The binder covers a mostly beta-strand surface of a DUF2226 domain-containing protein from Candidatus Micrarchaeota, where aromatic side chains lie among polar and charged ones. It is a nanobody, and both chains are numbered sequentially, with no antibody scheme. All structures and shifts in binding are computed, and none is confirmed by measurement.

Target sequence: MPLSVIHSFIHQTEEKTTSLTISLGDCRSGDCALFMTLSDKVNKNRVKLDADEVAGLADALEKNKSWSAFHTFTTLENVEKKNRISYNEGFFSVEGNTKIAMKLGDSERAAFKRVLEFAFNKMIEGKLEQGKKFEK

Starting binder, the first running best: QVQLQESGGGLVQPGGSLRLSCAASGSVSSSDPMGWYRQTPGNQRELVATILSPDLTDYADSLKGRFTISRENAENTVYLQMNSLKPEDTAIYYCKYSRFTEKGPLDEYWGQGTQVTVSS

Predicted structure:
Amino acid sequence: MPLSVIHSFIHQTEEKTTSLTISLGDCRSGDCALFMTLSDKVNKNRVKLDADEVAGLADALEKNKSWSAFHTFTTLENVEKKNRISYNEGFFSVEGNTKIAMKLGDSERAAFKRVLEFAFNKMIEGKLEQGKKFEK
Amino acid sequence: QVQLQESGGGLVQPGGSLRLSCAASGSVSSSDPMGWYRQTPGNQRELVATILSPDLTDYADSLKGRFTISRENAENTVYLQMNSLKPEDTAIYYCKYSRFTEKGPLDEYWGQGTQVTVSS
Repeated sequence: MPLSVIHSFIHQTEEKTTSLTISLGDCRSGDCALFMTLSDKVNKNRVKLDADEVAGLADALEKNKSWSAFHTFTTLENVEKKNRISYNEGFFSVEGNTKIAMKLGDSERAAFKRVLEFAFNKMIEGKLEQGKKFEK
Repeated sequence: QVQLQESGGGLVQPGGSLRLSCAASGSVSSSDPMGWYRQTPGNQRELVATILSPDLTDYADSLKGRFTISRENAENTVYLQMNSLKPEDTAIYYCKYSRFTEKGPLDEYWGQGTQVTVSS
């Protein structure tokens, strides 16, 4: 499934590098979802957000309010897995087997919000195009 | 539930130092953020510092360099080292612990506060 990276945030210190990469699926093909990958040198946590979650996170970033989303899914081996995405106290995090977190500055919050708004619009455009296909 | 116990406040002269402590007990996790806020009469609580891990901290801009937040993982205890204290640092200092519940809402817990007075 092809993903297009639309933005990245990279934090590098002497001790570690942490990155947040925001990608969008091809909304014209029905793969209309936003993906976020939060990684450090060792681990990567990827999460999929639907349009409502994208809107909710964008609102939380704008207002600097806490927000979370909780995902449960089942692997091919029938193992139940959980991911939590959260923004709290200036920290953006994704927790799976491990927790990876990033502190967002004011400018990064503003940019992240704008990226999420862009993605939301693309996701809604894709839903509209899917609806047109079924009208005929 | 979570209980927070602050200590270390008191009266100090300008230029002096204090170290505040906050011990969290109950159903707490070292992977949840903790922090310090302060409040003067007639004003809302304002951020002093928050910490998630030793390398993930946040400070009010005006306090960076004078105040240092740290956390003891094994005890779920957070500290605030306050140096070069000024009269405007006089306030009640509150410890905060927050976490998301499994269903999503944020639970916030506050201590009772500890008074810091900077005065000659």

## Variant 1: P33V, F100L

With P33V and F100L in place, the binder is predicted to fall far below the running best. Pro33 in CDR1 originally rests against target Glu89 and Phe91, while Phe100 in CDR3 covers target Ser66, Trp67, Ser68, Ser86 and Asn88. The variant has no reliable pose, so neither change can be singled out.

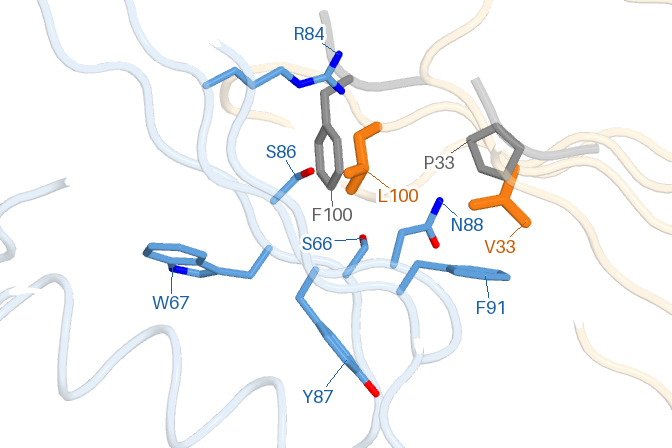
P33V and F100L near target Trp67, Asn88 and Phe91, with old side chains gray, new ones orange and target residues blue. The close-ups each come from a single predicted structure, whose polar contacts are dashed; only those that persist from model to model count as bonds in the text.

## Variant 2: D55S, S98F

Our calculations indicate that D55S with S98F strongly disfavors complex formation. The changes remove the CDR2 carboxylate that pairs with target Lys16 and the CDR3 hydroxyl that hydrogen-bonds to target Asn88. Either loss could matter, but no dependable complex emerges to tell them apart.

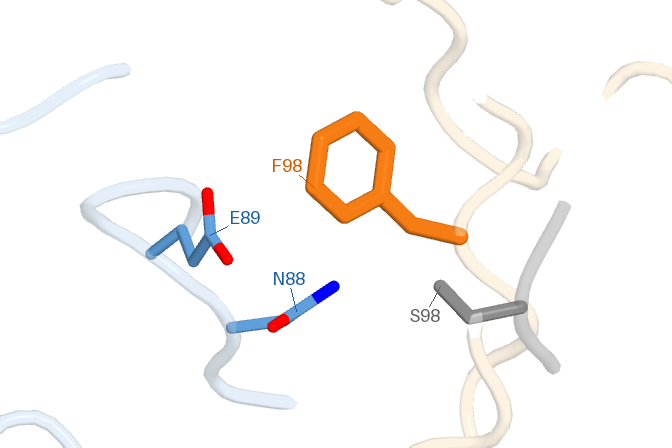
S98F beside target Asn88 and Glu89.

## Variant 3: S98N, F100W, T101I

Predicted binding under S98N, F100W and T101I is severely impaired. All three add bulk where CDR3 meets the target, including at Thr101, whose backbone bonds to target Arg84. Crowding is plausible, though the new placement is too uncertain to show it.

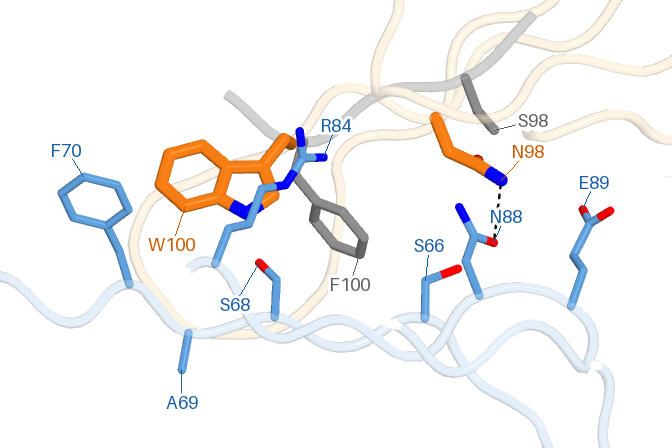
F100W and S98N near target Ser68, Phe70 and Asn88.

## Variant 4: D58N, T101S, E102N

For D58N, T101S and E102N, the computed call is favorable, and this becomes the running best. The binder shifts on the target. In CDR2, Asn58 replaces a salt bridge to target Lys103 with a hydrogen bond and lies against target Phe91. The backbone at binder position 101 switches from target Arg84 to Ser68. Asn102 gives up the glutamate's salt bridge to target Lys82, instead touching target Phe70 and bonding to its backbone.

Binder Gly104 also pairs backbone to backbone with target Ser68, Phe100 reaches target Phe70, and Ser31 bonds to target Glu95. Binder Pro33 and Ser98 lose their earlier contacts. Closer attachment along the target's Ser68–Phe70 strand may explain the gain, which belongs to the changes jointly.

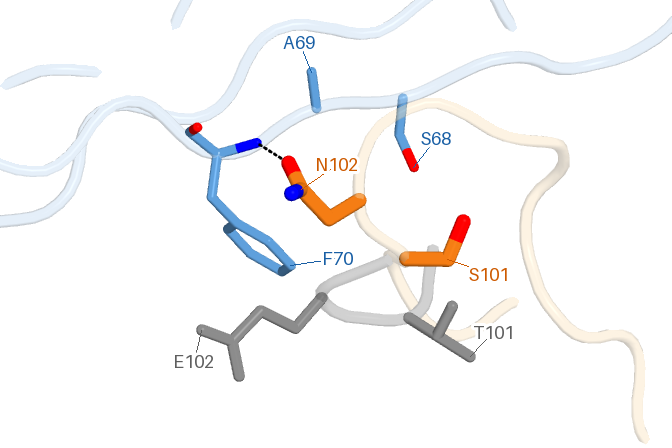
E102N and T101S beside target Ser68, Ala69 and Phe70, with the old binder laid onto the new pose.

## Variant 5: P33Y, G104N

Versus the running best, P33Y with G104N is predicted to bind far worse. Binder Pro33 only grazes target Asn88, whereas Gly104 pairs with the target Ser68 backbone. A side chain at 104 could disturb that close approach, but the variant yields no trustworthy pose to confirm it.

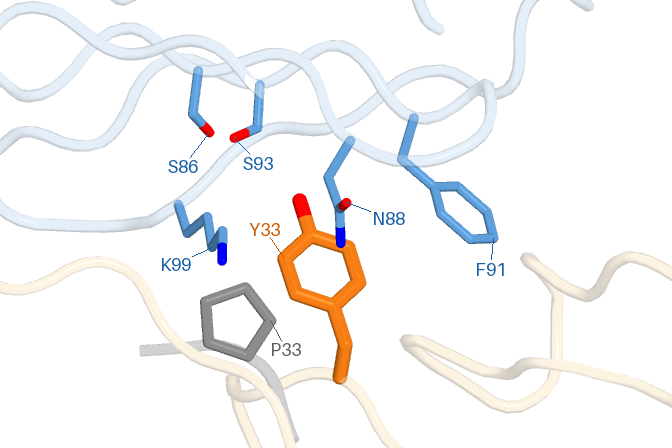
P33Y near target Ser86, Asn88 and Phe91.

## Variant 6: L56P, T57D, P105L

With L56P, T57D and P105L, the modelled binder badly underperforms and finds no convincing placement. In CDR2, Leu56 had covered target Phe91 and Ala101. Binder Thr57 and Pro105 had made only glancing contact. Adding one proline and removing another may reshape both loops.

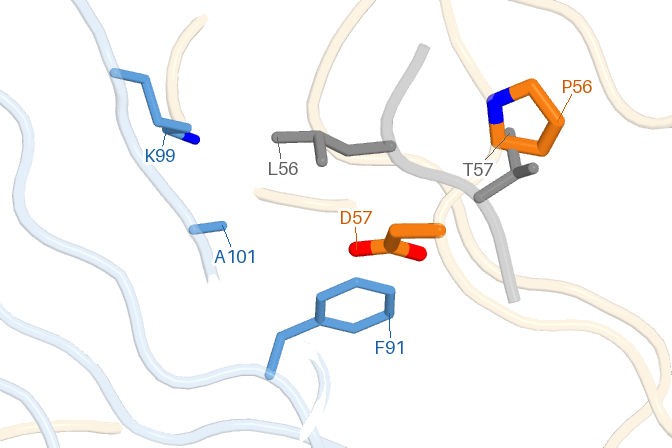
L56P and T57D near target Phe91, Lys99 and Ala101, with the variant laid onto the earlier pose.

## Variant 7: T50R, N58Y, S101W

Calculations indicate that T50R, N58Y and S101W heavily disfavor the complex, leaving its geometry unresolved. Binder Thr50 had just brushed target Glu89, Asn58 had bonded to target Lys103, and Ser101 to target Ser68. Arginine might seem suited to the nearby glutamate, but these much larger side chains may not fit together.

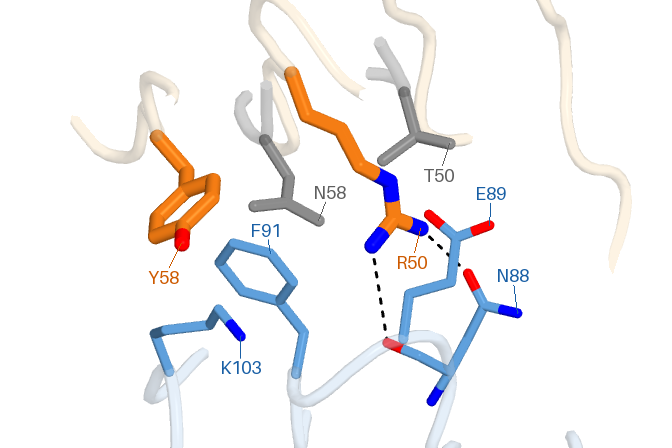
N58Y and T50R near target Glu89, Phe91 and Lys103.

## Variant 8: N58D, S98V, G104L

Binding under N58D, S98V and G104L is expected to be greatly impaired, and no credible pose results. N58D restores a charge that once paired with target Lys103, and binder Ser98 had scarcely met target Asn88. Replacing binder Gly104 beside target Ser68 is again a suspect, though it is not isolated.

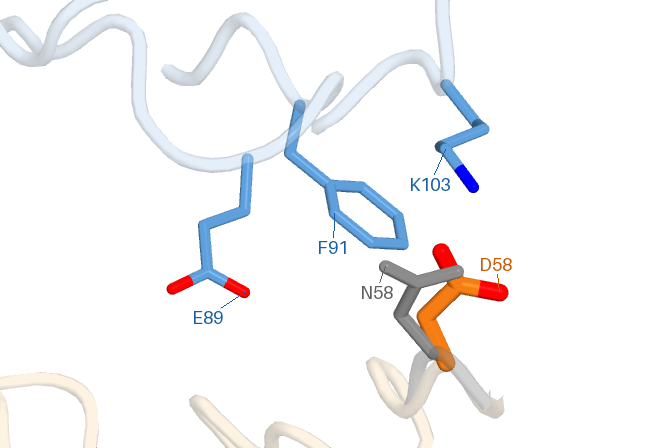
N58D near target Glu89, Phe91 and Lys103, with the variant laid onto the earlier pose.

## Variant 9: S101G, G104K

The predicted verdict on S101G with G104K is strongly unfavorable. Both binder positions had held target Ser68 through their backbones. Extra flexibility at 101 or bulk at 104 could undo that arrangement, but no firm structure is available to check.

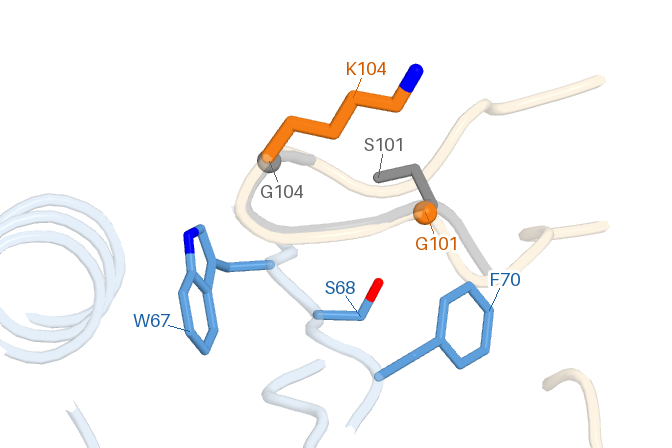
S101G and G104K near target Trp67, Ser68 and Phe70.

## Variant 10: F100D, K103T

Versus the running best, F100D with K103T is predicted to bind about equally well, and it is not carried forward. Binder Phe100 had lain across target Ser68, Phe70, Arg84 and Ser86. Asp100 instead hydrogen-bonds to target Arg84, Ser86 and Asn88 and forms a salt bridge with target Lys99.

Binder Lys103 had paired with target Asp50, touched Glu53 and bonded to the Ser68 backbone. Threonine keeps none of this, and Gly104 also releases target Ser68. The new polar contacts may offset these losses.

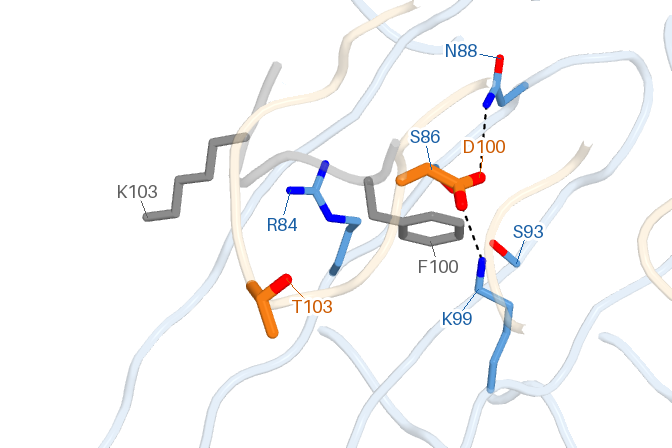
F100D and K103T with target Arg84, Ser86, Asn88 and Lys99, the old binder laid onto the new pose.

## Variant 11: P33Y

With P33Y alone, the binder is predicted to outperform the running best and replaces it. Where proline hardly reached target Asn88, tyrosine lies against Asn88 and Phe91 and hydrogen-bonds to Ser86, although binder Leu52 leaves target Phe91. A ring tipped with a hydroxyl appears to suit this mixed aromatic and polar patch. The result also points to G104N as the liability in variant 5.

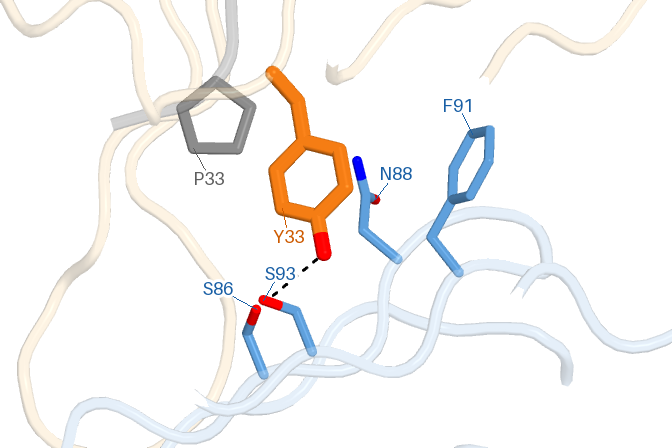
P33Y with target Ser86, Asn88, Phe91 and Ser93.

## Variant 12: F100L, S101T

Our calculations indicate that F100L with S101T favors complex formation, giving a new running best. Binder Leu100 touches the same target residues as phenylalanine did, so the ring appears dispensable. Thr101 bonds to target Ser68 through its backbone and adds backbone pairing with target Ala69, perhaps because beta-branched residues favor extended conformations. The binder's Leu52 backbone also gains a bond to target Lys99, while Gly104 loses one to Ser68. Neither change earns separate credit.

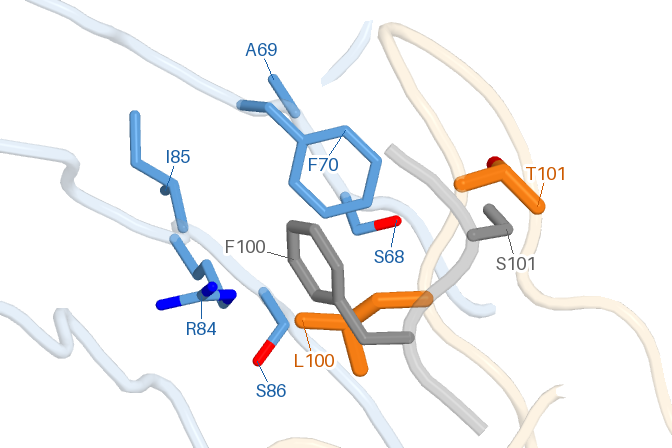
F100L and S101T near target Ser68, Ala69, Phe70 and Arg84.

## Variant 13: L52Q, T101V

Modelled binding under L52Q and T101V is sharply impaired. In CDR2, Leu52 had leaned on target Lys99 and bonded to it through the backbone, while binder Thr101 had held target Ser68 and Ala69. One change adds polarity and the other removes it, and without a settled pose the cause stays open.

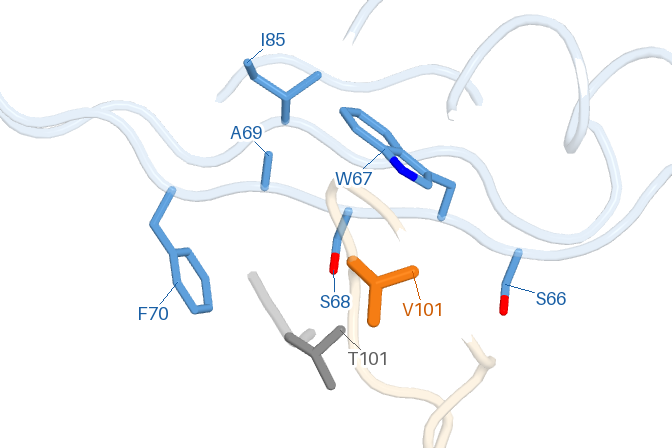
T101V near target Ser68, Ala69 and Phe70, with the variant laid onto the earlier pose.

## Variant 14: S31D, L56I, S98F, L106M

For S31D, L56I, S98F and L106M, the computed call is favorable, and all four are carried forward. In CDR1, Asp31 trades serine's hydrogen bond to target Glu95 for salt bridges with target Arg84 and Lys99. These plausibly outweigh its repulsion from Glu95. Binder Phe98 rests on target Asn88, which serine hardly touched.

Binder Ile56 keeps leucine's contacts with target Phe91, Lys99 and Ala101. Met106 in CDR3 still covers target Ser66 to Ser68 but leaves Asn88. Framework Tyr37 and Leu47 close against target Glu89, while the binder's Ser30 and Leu52 backbones release target Lys99. The gain is shared, but S98F, also present in variant 2, is evidently acceptable in this setting.

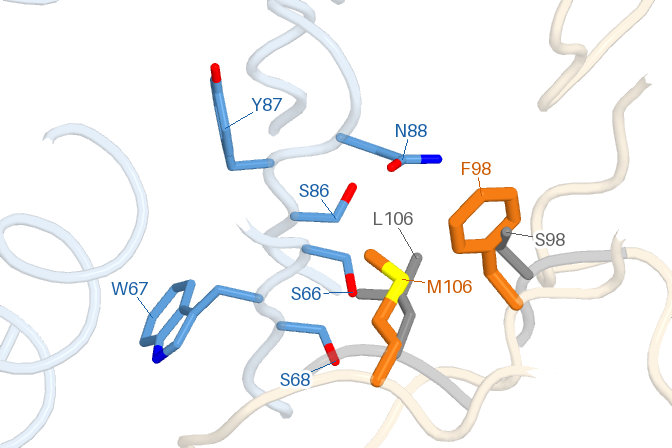
L106M and S98F near target Ser66, Trp67, Ser68 and Asn88.

## Variant 15: D31S, T101D

Versus the running best, D31S with T101D is predicted to bind much worse. Binder Ser31 loses both salt bridges and only skims target Arg84 and Lys99. Asp101 loses the backbone bond to target Ser68, and binder Leu100 and Asn102 come away from target Phe70. CDR1 and CDR3 both loosen, so either change could be responsible.

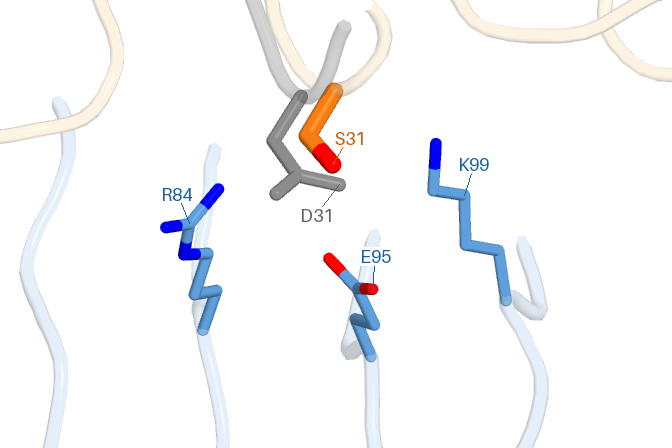
D31S near target Arg84, Glu95 and Lys99.

## Variant 16: Y33N, T101Y

With Y33N and T101Y, the binder is expected to trail the running best by a wide margin, and its position is uncertain. Asparagine may be too short to replace Tyr33 against target Ser86 and Asn88. Tyrosine at 101 may crowd the backbone contact with target Ser68.

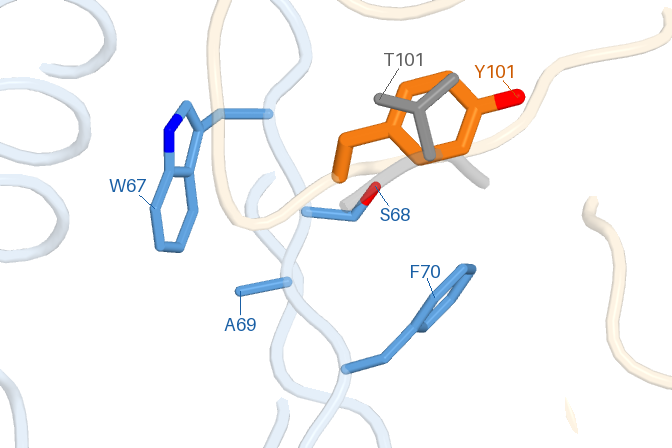
T101Y near target Trp67, Ser68 and Phe70, with the variant laid onto the earlier pose.

## Variant 17: T101V

Calculations indicate that T101V is roughly neutral toward complex formation, so threonine stays. Binder Val101 has a similar shape and keeps the backbone bond to target Ser68, suggesting that the hydroxyl is unnecessary. This makes L52Q the likelier problem in variant 13, although the surrounding sequence differs.

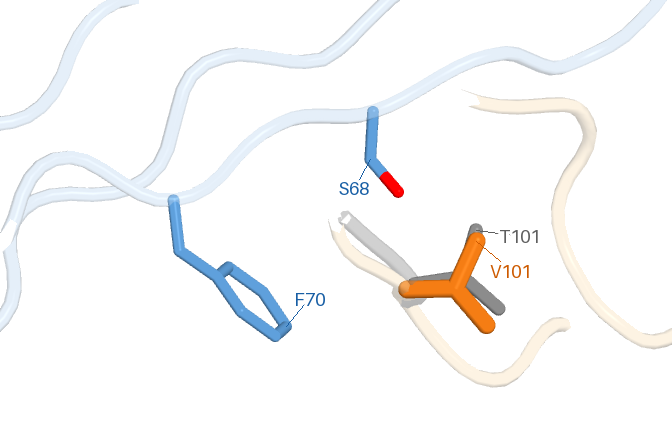
T101V beside target Ser68 and Phe70.

## What the target wants

The best design overall is variant 14, which has a confidently modelled interface and is predicted to bind far better than the start.

Final sequence: QVQLQESGGGLVQPGGSLRLSCAASGSVSSDDYMGWYRQTPGNQRELVATILSPDITNYADSLKGRFTISRENAENTVYLQMNSLKPEDTAIYYCKYFRLTNKGPMDEYWGQGTQVTVSS

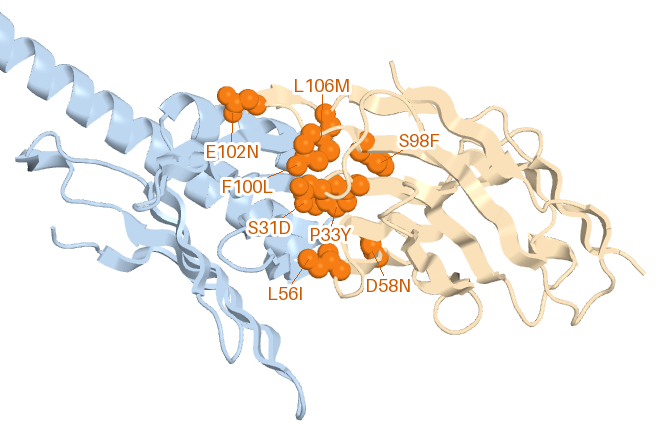
The final complex, with the target pale blue, the binder pale orange and side chains that differ from the start as orange spheres.

The predictions favor a CDR3 that follows the target's Ser66–Phe70 strand through backbone hydrogen bonds. That means a compact residue such as threonine or valine at binder 101, asparagine at 102 against target Phe70, and glycine at 104. Binder Lys103 adds a salt bridge to target Asp50. Nonpolar side chains at binder 98, 100 and 106 cover the neighboring surface, although aspartate at 100 offers a polar alternative when paired with K103T.

Elsewhere, the best-supported single choice is binder Tyr33, reaching target Ser86 and Asn88. The favored combinations also have an acid at binder 31 between target Arg84 and Lys99, aliphatic residues at 52 and 56 over target Lys99 and Phe91, and Asn58 toward target Lys103. Framework Tyr37 and Leu47 hold target Glu89.

The predictions argue against replacing binder Gly104, placing aromatic or acidic residues at 101, making 52 polar, or putting proline at 56. Each of these appears only alongside other changes, so the warnings remain inferences.